The target is a helix-turn-helix family protein from Clostridium argentinense, possibly just one domain of it. Its site is a largely helical, hydrophobic surface bordered by loops and charged side chains.

Target sequence: MSQDFTYGEYIKRERKKRNWSLKLLAAKLDVSLTYLADVENNRRYAFPEEKLLLLAEIFGITSNIKEYNLYLDLAAETRNTVPLDVEKFMLKNRELILFIRKLANKQFISEEYVSEILKNIKF

The starting design is a 65-residue minibinder that meets the site with two helices.

Starting sequence: SPASALIAAALARTAERAIRVFLRIVTRRARGGGDDDDDEEEEDERDVRLLRRLIKEYNRLYKAQ

A model of the two together, with the target as the first chain:
């Protein structure tokens, strides 16, 4: 799924929609003005988990599943990694990590094992 | 040997494709899974079929090395 903008552009747009200064949002998020400016201008990665989740709540987007998914996707793209919710899901479902590791290490994968793995993702 | 190198490269590419398809399935199911969205079900079924095809090819290449 192609993204039309970066995480930094997204948070700058959402801040400006609310007529918030950088100073005000930095205060709400409890980060330095410089740090927020750097994130908005793509000079830094998206915020780490604590501030990432706090900002989603400050923007009131956590109840809108499509917008929240986009927010998490944009954040993950700054680090070229999986979104935070998918990461947490995989940590609670360690067999998924083992499956990927077997493929990455060119180990044998039975068709029965694939069926078991796919069955377990339903949660 | 050149033939062995080609098999190893194909195995690596097939593993990479399988990982990408698997992550797409995981992401979709972790976030959704409502049976209210027919398009999501169709995409899931397509990806599951693709993953199974990729694993079959992966195993064929694995056995050939």
């Amino acid at each position: 799924m192609s993204q039309d903008f970066t995480y930094g552009e997204y948070i700058k747009r959402e801040r400006k929609k609310r007529n918030w200064s950088l100073k005000l949002l930095a205060a709400k998020l409890d980060v330095s003005l410089t740090y927020l400016a750097d994130v908005e201008n793509n000079r830094r990665y998206a915020f780490p988990e604590e501030k990432l989740l706090l900002l989603a709540e400050i923007f009131g987007i956590t109840s809108n599943i499509k917008e929240y998914n986009l927010y998490l996707d944009l954040a993950a793209e700054t680090r070229n990694t999986v979104p935070l919710d998918v990461e947490k899901f995989m940590l609670k479902n360690r067999e998924l990590i083992l499956f990927i590791r077997k493929l990455a290490n060119k180990q044998f994968i039975s068709e029965e094992y694939v069926s078991e793995i796919l069955k377990n993702i339903k949660f | 040997s050149p033939a062995s190198a080609l098999i190893a490269a194909a195995l690596a590419r097939t593993a990479e494709r399988a990982i990408r398809v698997f992550l797409r399935i995981v992401t979709r199911r972790a976030r959704g899974g409502g049976d209210d969205d027919d398009d999501e079900e169709e995409e899931d079924e397509r990806d599951v079929r693709l993953l199974r095809r990729l694993i079959k090819e992966y195993n064929r290449l694995y056995k050939a090395q």

The structures and binding effects described here come from computation and are not experimental measurements. Each step changes the template, meaning the best design so far, and is compared with it. Binder residues discussed here are numbered below 65, and target residues from 65 up.

## Step 1: Position 31

Binder Arg31 forms salt bridges with target Asp73 and Asp85 and touches Asn69 and Pro83. What does R31S do?

Result: The variant scores far below the template, with no reliable placement on the target. Serine is short and neutral, so it probably cannot replace arginine between the two acids.

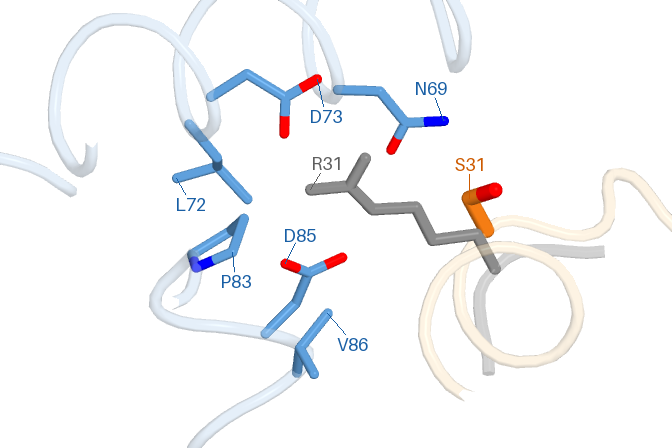
R31S overlaid on the template's pose near target Asp73 and Asp85, with the old side chain gray, the new one orange and target residues blue. Only one of the repeated predictions is pictured each time, with dashes for its possible hydrogen bonds; the text goes by what most predictions agree on, which may be fewer bonds.

## Step 2: The second helix

Binder Val48 touches target Leu118, Arg52 hydrogen-bonds to Ser115, and Lys63 grazes Phe108. Tyr58 lies against Leu103, Lys106, Gln107 and Ile109, bonding to the Gln107 backbone. How do V48I, R52G, Y58F and K63E fare together?

Result: They score far below the template, and the binding mode is uncertain. Two hydrogen-bonding side chains go and glycine may loosen the helix, but no single cause is isolated.

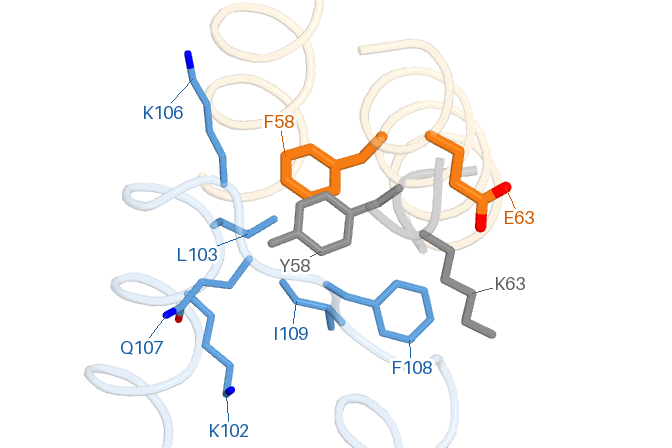
Y58F and K63E near target Leu103, Gln107 and Phe108.

## Step 3: Position 12

Binder Ala12 only brushes target Lys106. What follows from A12L?

Result: The design falls far below the template and has no dependable pose. So faint a contact does not explain this, though leucine may simply lack room.

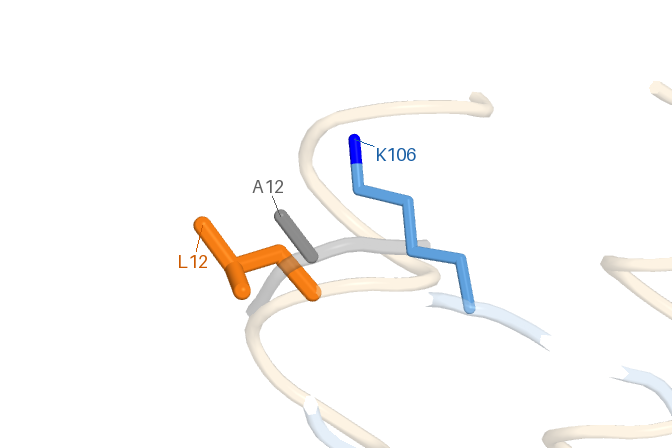
A12L beside target Lys106.

## Step 4: Both helices

Binder Phe22 nestles among target Leu96, Phe99, Ile100, Ile117 and Ile121. Arg31 pairs with Asp73 and Asp85, Leu51 touches Leu118, and Lys56 touches Glu111. What happens with F22M, R31E, L51V and K56R?

Result: This set scores far below the template, without a convincing complex. Glutamate facing two aspartates is a likely liability, although the other changes may contribute.

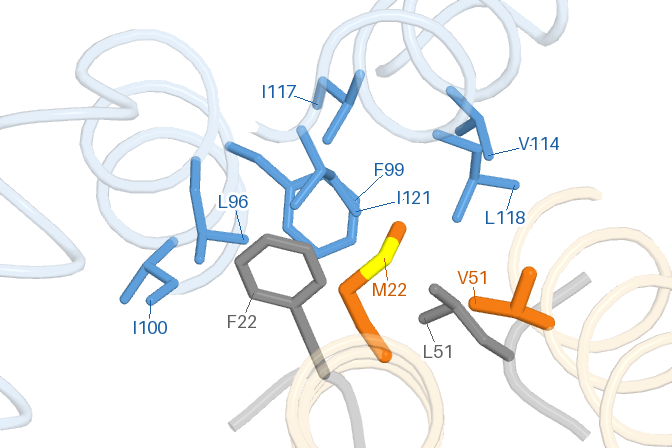
F22M and L51V near target Phe99, Ile117 and Leu118.

## Step 5: Position 29

Binder Arg29 touches target Ile121 and hydrogen-bonds to the Leu118 backbone. How does R29K compare?

Result: It scores above the template and replaces it. Lys29 lies against target Phe89, Ile121 and Lys122. Binder Ala30 gains contact with Val86, while Ile25 loses Leu118. The slimmer side chain may fit this edge better while keeping the positive charge.

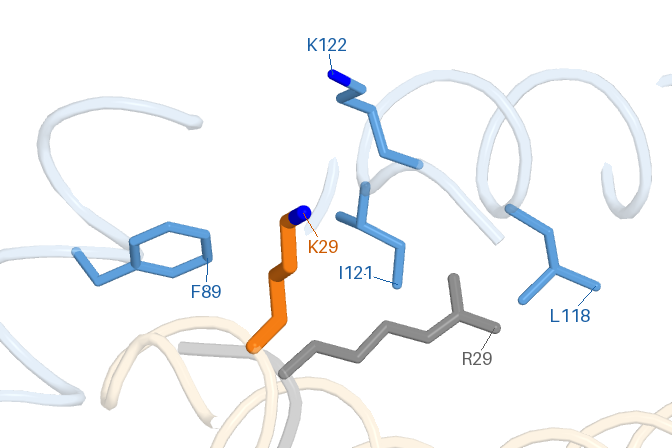
R29K among target Phe89, Leu118, Ile121 and Lys122.

## Step 6: Around Ile121

Binder Phe22, Ile25 and Lys29 all touch target Ile121, and Arg52 bonds to Ser115. What comes of F22Q, I25A, K29M and R52L?

Result: The variant lands far below the template and cannot be placed with confidence. Polar glutamine in a hydrophobic hollow is one plausible cause among the four.

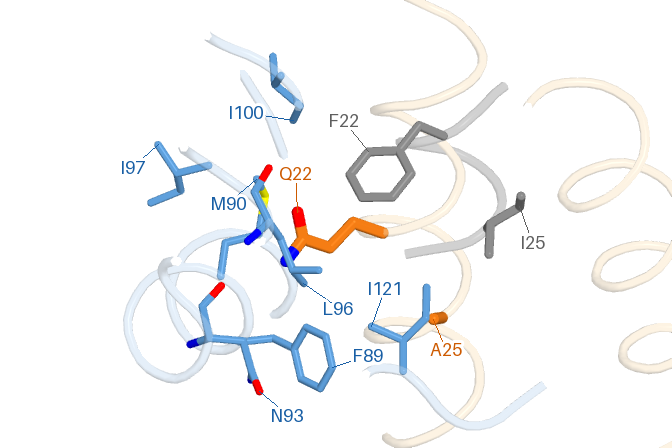
F22Q and I25A overlaid on the template's pose near target Leu96, Ile100 and Ile121.

## Step 7: Position 30 and the second helix

Binder Ala30 touches target Val86 and Phe89, while Glu41 has no lasting partner. Tyr58 spans Leu103, Lys106, Gln107 and Ile109, and Lys63 grazes Phe108. How do A30V, E41R, Y58V and K63L do?

Result: Together they score above the template, and all four carry forward. Val30 meets target Asp85 and Phe89, Leu63 rests against Phe108, Val58 only skims Leu103 and Gln107, and Arg41 has no steady partner.

Elsewhere, binder Asp44 gains a salt bridge to target Lys122, Arg52 reaches Val114, and Ile55 reaches Leu103. Packing is lost between Val26 and Met90, Lys29 and Phe89, and Lys56 and Glu111. Extra hydrophobic surface against the two phenylalanines may help, but the credit belongs to the group. Tyrosine at 58 is evidently dispensable in this setting.

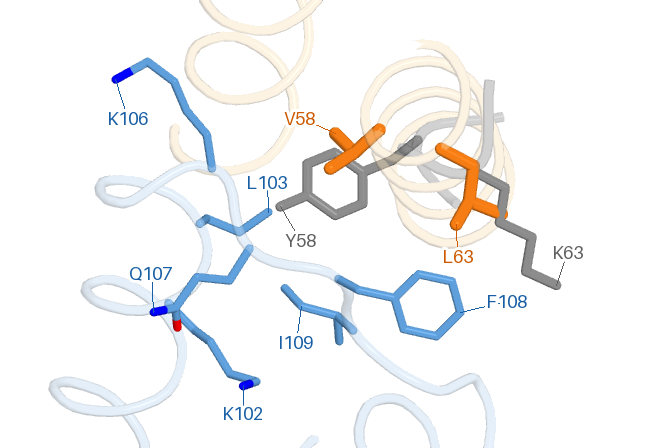
Y58V and K63L near target Leu103, Gln107 and Phe108.

## Step 8: Positions 22, 30, 44 and 51

Binder Phe22 fills the hollow by target Phe99, Val30 touches Asp85 and Phe89, Asp44 pairs with Lys122, and Leu51 brushes Leu118. What is the effect of F22M, V30A, D44S and L51E?

Result: The design scores far below the template, its pose unresolved. Losing a ring and a salt bridge while putting a charge near Leu118 could each matter.

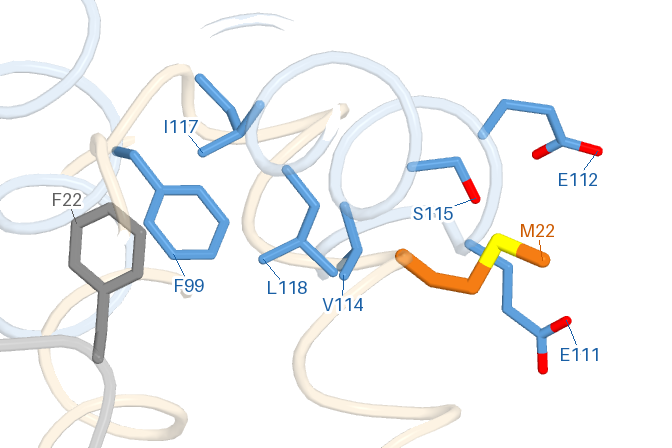
F22M overlaid on the template's pose, with target Phe99, Ile117 and Leu118.

## Step 9: Position 39

Binder Asp39 makes no sustained contact with the target. Does D39E matter?

Result: It scores about level with the template, which is kept. Glu39 also has no steady partner, which probably explains the tolerance. Binder Arg52 gains a salt bridge to target Glu111 as Asp44 loses its own to Lys122.

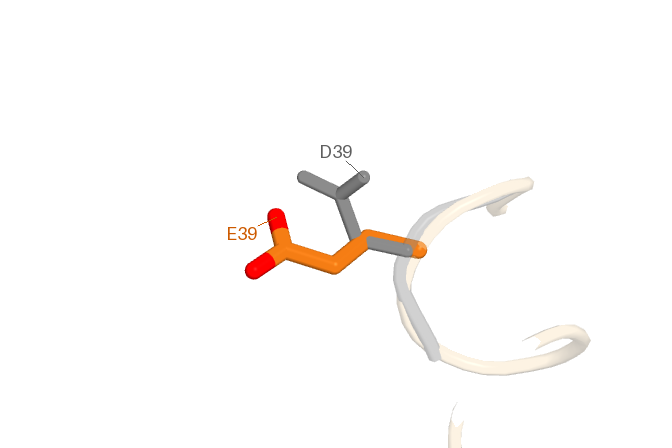
D39E, with no target residue near enough to draw.

## Step 10: Positions 11, 22, 26 and 56

Binder Leu11 touches target Lys106, Phe22 and Val26 share Leu96, Val26 also meets Phe89, and Lys56 forms a salt bridge with Glu111. Where do L11F, F22Y, V26T and K56L leave the design?

Result: It scores far below the template, with no trustworthy docking. Two hydroxyls on the hydrophobic face and a missing charge pair are possible reasons that cannot be separated.

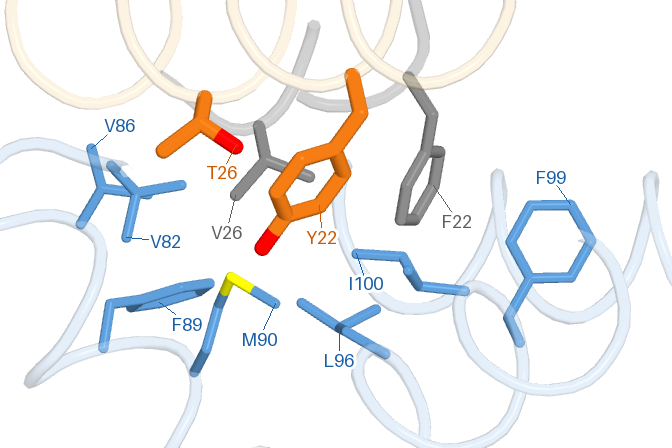
F22Y and V26T overlaid on the template's pose near target Phe89, Leu96 and Phe99.

## Step 11: Position 59

Binder Asn59 lies against target Phe108 and hydrogen-bonds to the Ile109 backbone. What does N59R bring?

Result: This one change scores far below the template and leaves the pose in doubt. A short amide suits a close backbone bond, whose geometry the much longer arginine probably cannot reproduce.

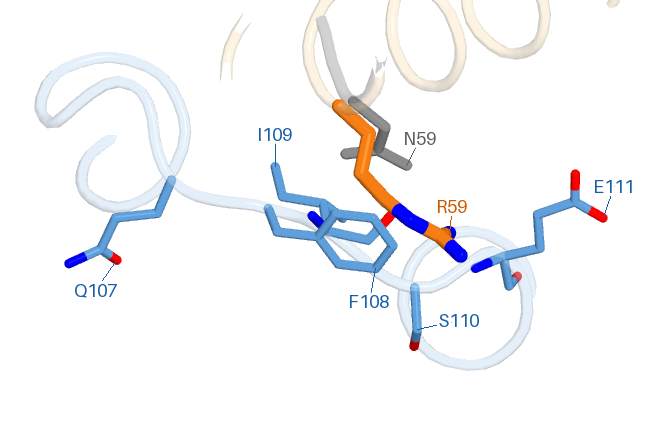
N59R overlaid on the template's pose beside target Phe108 and Ile109.

## Step 12: Position 30

Binder Val30 sits against target Asp85 and Phe89. How is V30K received?

Result: It scores far below the template, and no clear binding mode emerges. Despite the nearby acid, a long, charged side chain seems ill suited to this spot beside an aromatic ring.

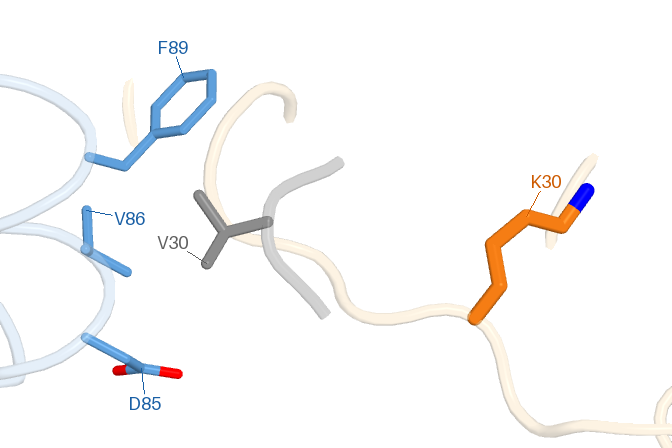
V30K overlaid on the template's pose near target Asp85, Val86 and Phe89.

## Step 13: Positions 12, 30, 56 and 63

Binder Ala12 brushes target Lys106, Val30 touches Asp85 and Phe89, Lys56 pairs with Glu111, and Leu63 meets Phe108. What do A12W, V30H, K56D and L63I yield?

Result: The combination ends far below the template, without a settled pose. It enlarges two positions that already fared poorly with bigger residues and sets an acid opposite Glu111. Any of these may contribute.

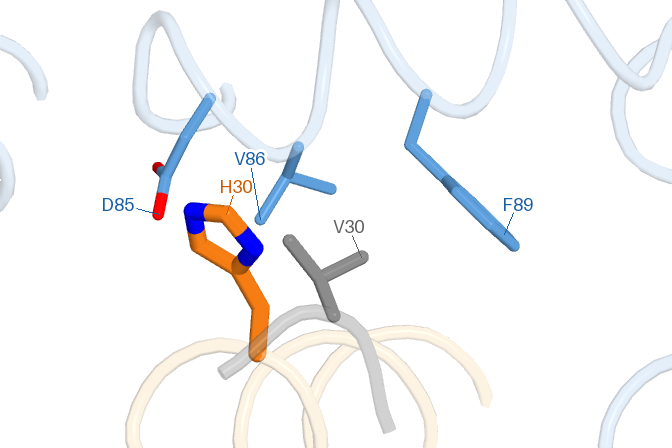
V30H overlaid on the template's pose near target Asp85 and Phe89.

## Step 14: Leucine at 30

Binder Val30 contacts target Asp85 and Phe89. What does one more carbon, V30L, do?

Result: The variant scores below the template. Leu30 keeps both contacts and adds target Val86 and Phe123, but binder Lys29 loses its bond to the Lys122 backbone and Asp44 loses its salt bridge. The extra bulk may nudge neighbors out of place, so a wider contact need not be a better fit.

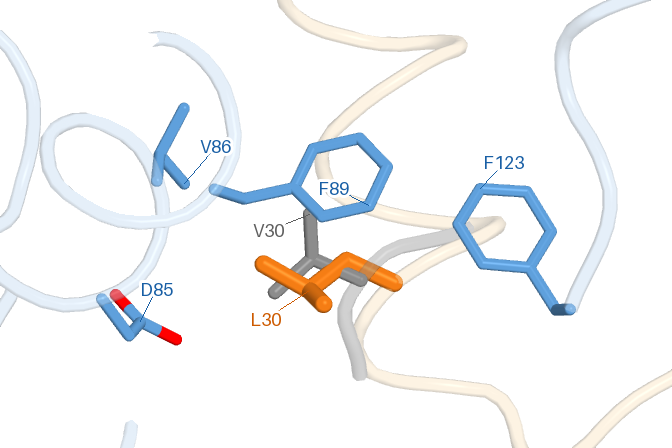
V30L among target Asp85, Val86, Phe89 and Phe123.

## Step 15: Positions 18, 22, 31 and 62

Binder Ala18 touches target Leu103, Phe22 occupies the hydrophobic hollow, Arg31 bridges Asp73 and Asp85, and Tyr62 lies along Gln107 and Phe108. How do A18P, F22Y, R31H and Y62L perform?

Result: They score far below the template and give no credible pose. Proline may disrupt the first helix, and histidine lacks arginine's reach and dependable charge, but neither is tested alone.

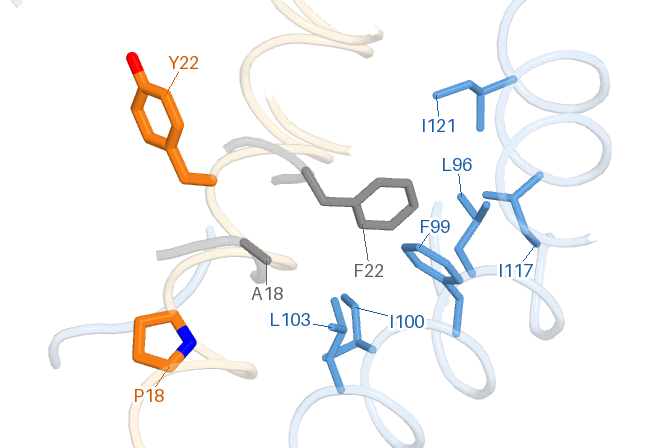
F22Y and A18P overlaid on the template's pose near target Phe99, Ile100 and Leu103.

## Step 16: Around Phe108 and Lys122

Binder Lys29 touches target Ile121 and bonds to the Lys122 backbone. Asn59, Tyr62 and Leu63 gather around Phe108. What happens with K29R, N59R, Y62I and L63K?

Result: The design drops far below the template, its placement uncertain. N59R did as much alone and may be sufficient here.

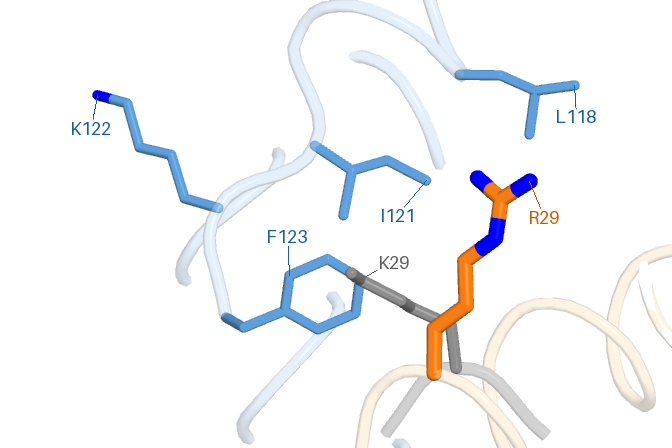
K29R near target Leu118, Ile121, Lys122 and Phe123.

## Step 17: Positions 29 to 31, and 55

Binder Lys29 bonds to target Lys122, Val30 touches Asp85 and Phe89, and Arg31 pairs with Asp73 and Asp85. Ile55 fits among Leu103, Ile109 and Val114. What follows from K29V, V30W, R31L and I55F?

Result: This version scores far below the template and finds no firm pose. It removes two polar anchors and adds rings that may crowd the interface, so the cause is unresolved.

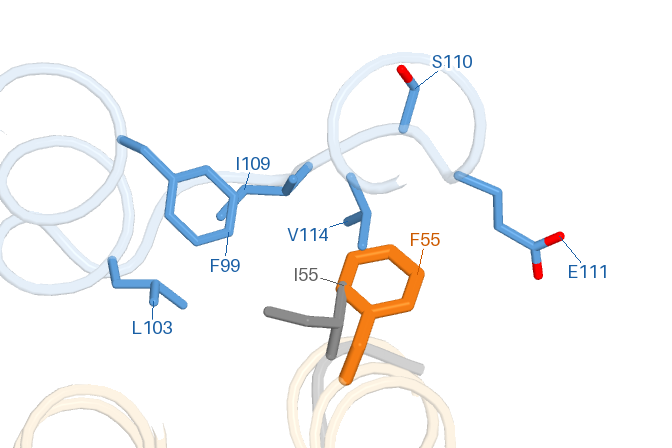
I55F overlaid on the template's pose among target Leu103, Ile109 and Val114.

## Step 18: Tyrosine at 31

Binder Arg31 touches target Asn69 and forms salt bridges with Asp73 and Asp85. How does R31Y compare?

Result: It scores far below the template. Tyr31 touches target Ile65, Asn69 and Asp85 and hydrogen-bonds to Asp85, but both salt bridges are gone. Binder Val26 loses Leu96, Val30 loses Asp85, and Lys29 loses its backbone bond. Taken with serine, this suggests that the acids need a positive partner, which a neutral hydroxyl cannot replace.

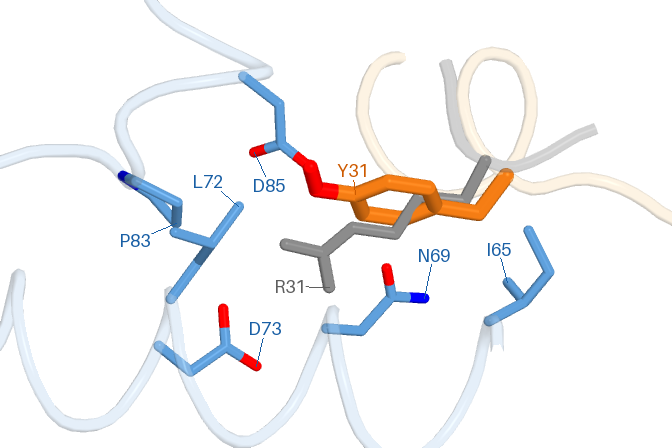
R31Y near target Ile65, Asn69, Asp73 and Asp85.

## Step 19: Positions 23, 29, 30 and 56

Binder Leu23 touches target Val82, Met90 and Ile100. Lys29 bonds to Lys122, Val30 meets Asp85 and Phe89, and Lys56 pairs with Glu111. What do L23R, K29R, V30A and K56S produce?

Result: The set scores far below the template. Arg23 only skims target Thr81 and Val82, Ala30 keeps just Phe89, and Ser56 has no steady partner. Arg29 bonds to the Leu118 backbone and touches Ile121 and Phe123, while binder Asp44 loses Lys122. Lost hydrophobic packing at 23 is a plausible contributor, though not isolated.

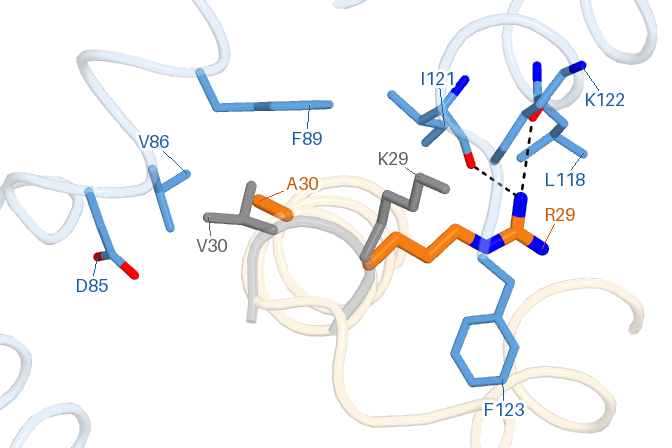
K29R and V30A near target Phe89, Leu118, Ile121 and Lys122.

## The best design

The template from step 7 is the best overall, carrying R29K, A30V, E41R, Y58V and K63L. It scores far above the starting design, and its interface is predicted with confidence.

Final sequence: SPASALIAAALARTAERAIRVFLRIVTRKVRGGGDDDDDEREEDERDVRLLRRLIKEVNRLYLAQ

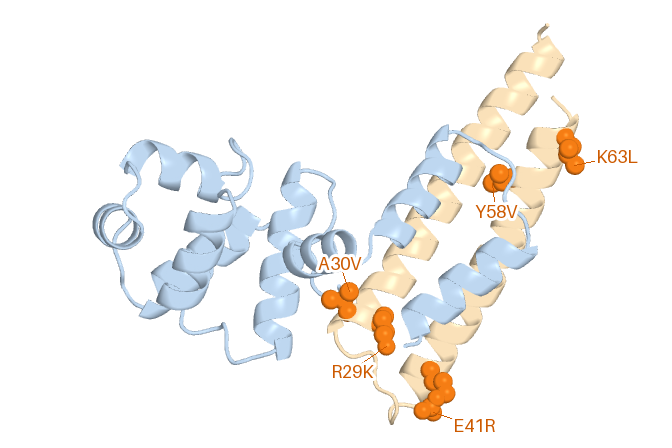
The whole final complex, with the target pale blue, the binder pale orange and side chains that differ from the start as orange spheres.

## What the target wants

The predictions favor a hydrophobic center. Binder Phe22 sits among target Leu96, Phe99, Ile100, Ile117 and Ile121, flanked by Ile19, Leu23 and Val26, while Ile55 covers Leu103, Ile109 and Val114. Every replacement tried in this group scores poorly, though always alongside other changes.

Single changes give firmer guidance around the rim. The predictions favor arginine at binder position 31 for target Asp73 and Asp85, asparagine at 59 for the Ile109 backbone, lysine over arginine at 29, and alanine over leucine at 12. Position 30 appears to want a compact nonpolar residue such as valine against Phe89. With less direct support, Tyr62 and Leu63 suit target Phe108, and Asp44 and Lys56 supply opposite charges for Lys122 and Glu111.

The predictions argue against removing the charge at 31, putting arginine at 59, or adding bulk at 12 or 30. More tentatively, they discourage polar groups in the hydrophobic center and proline or glycine within the helices.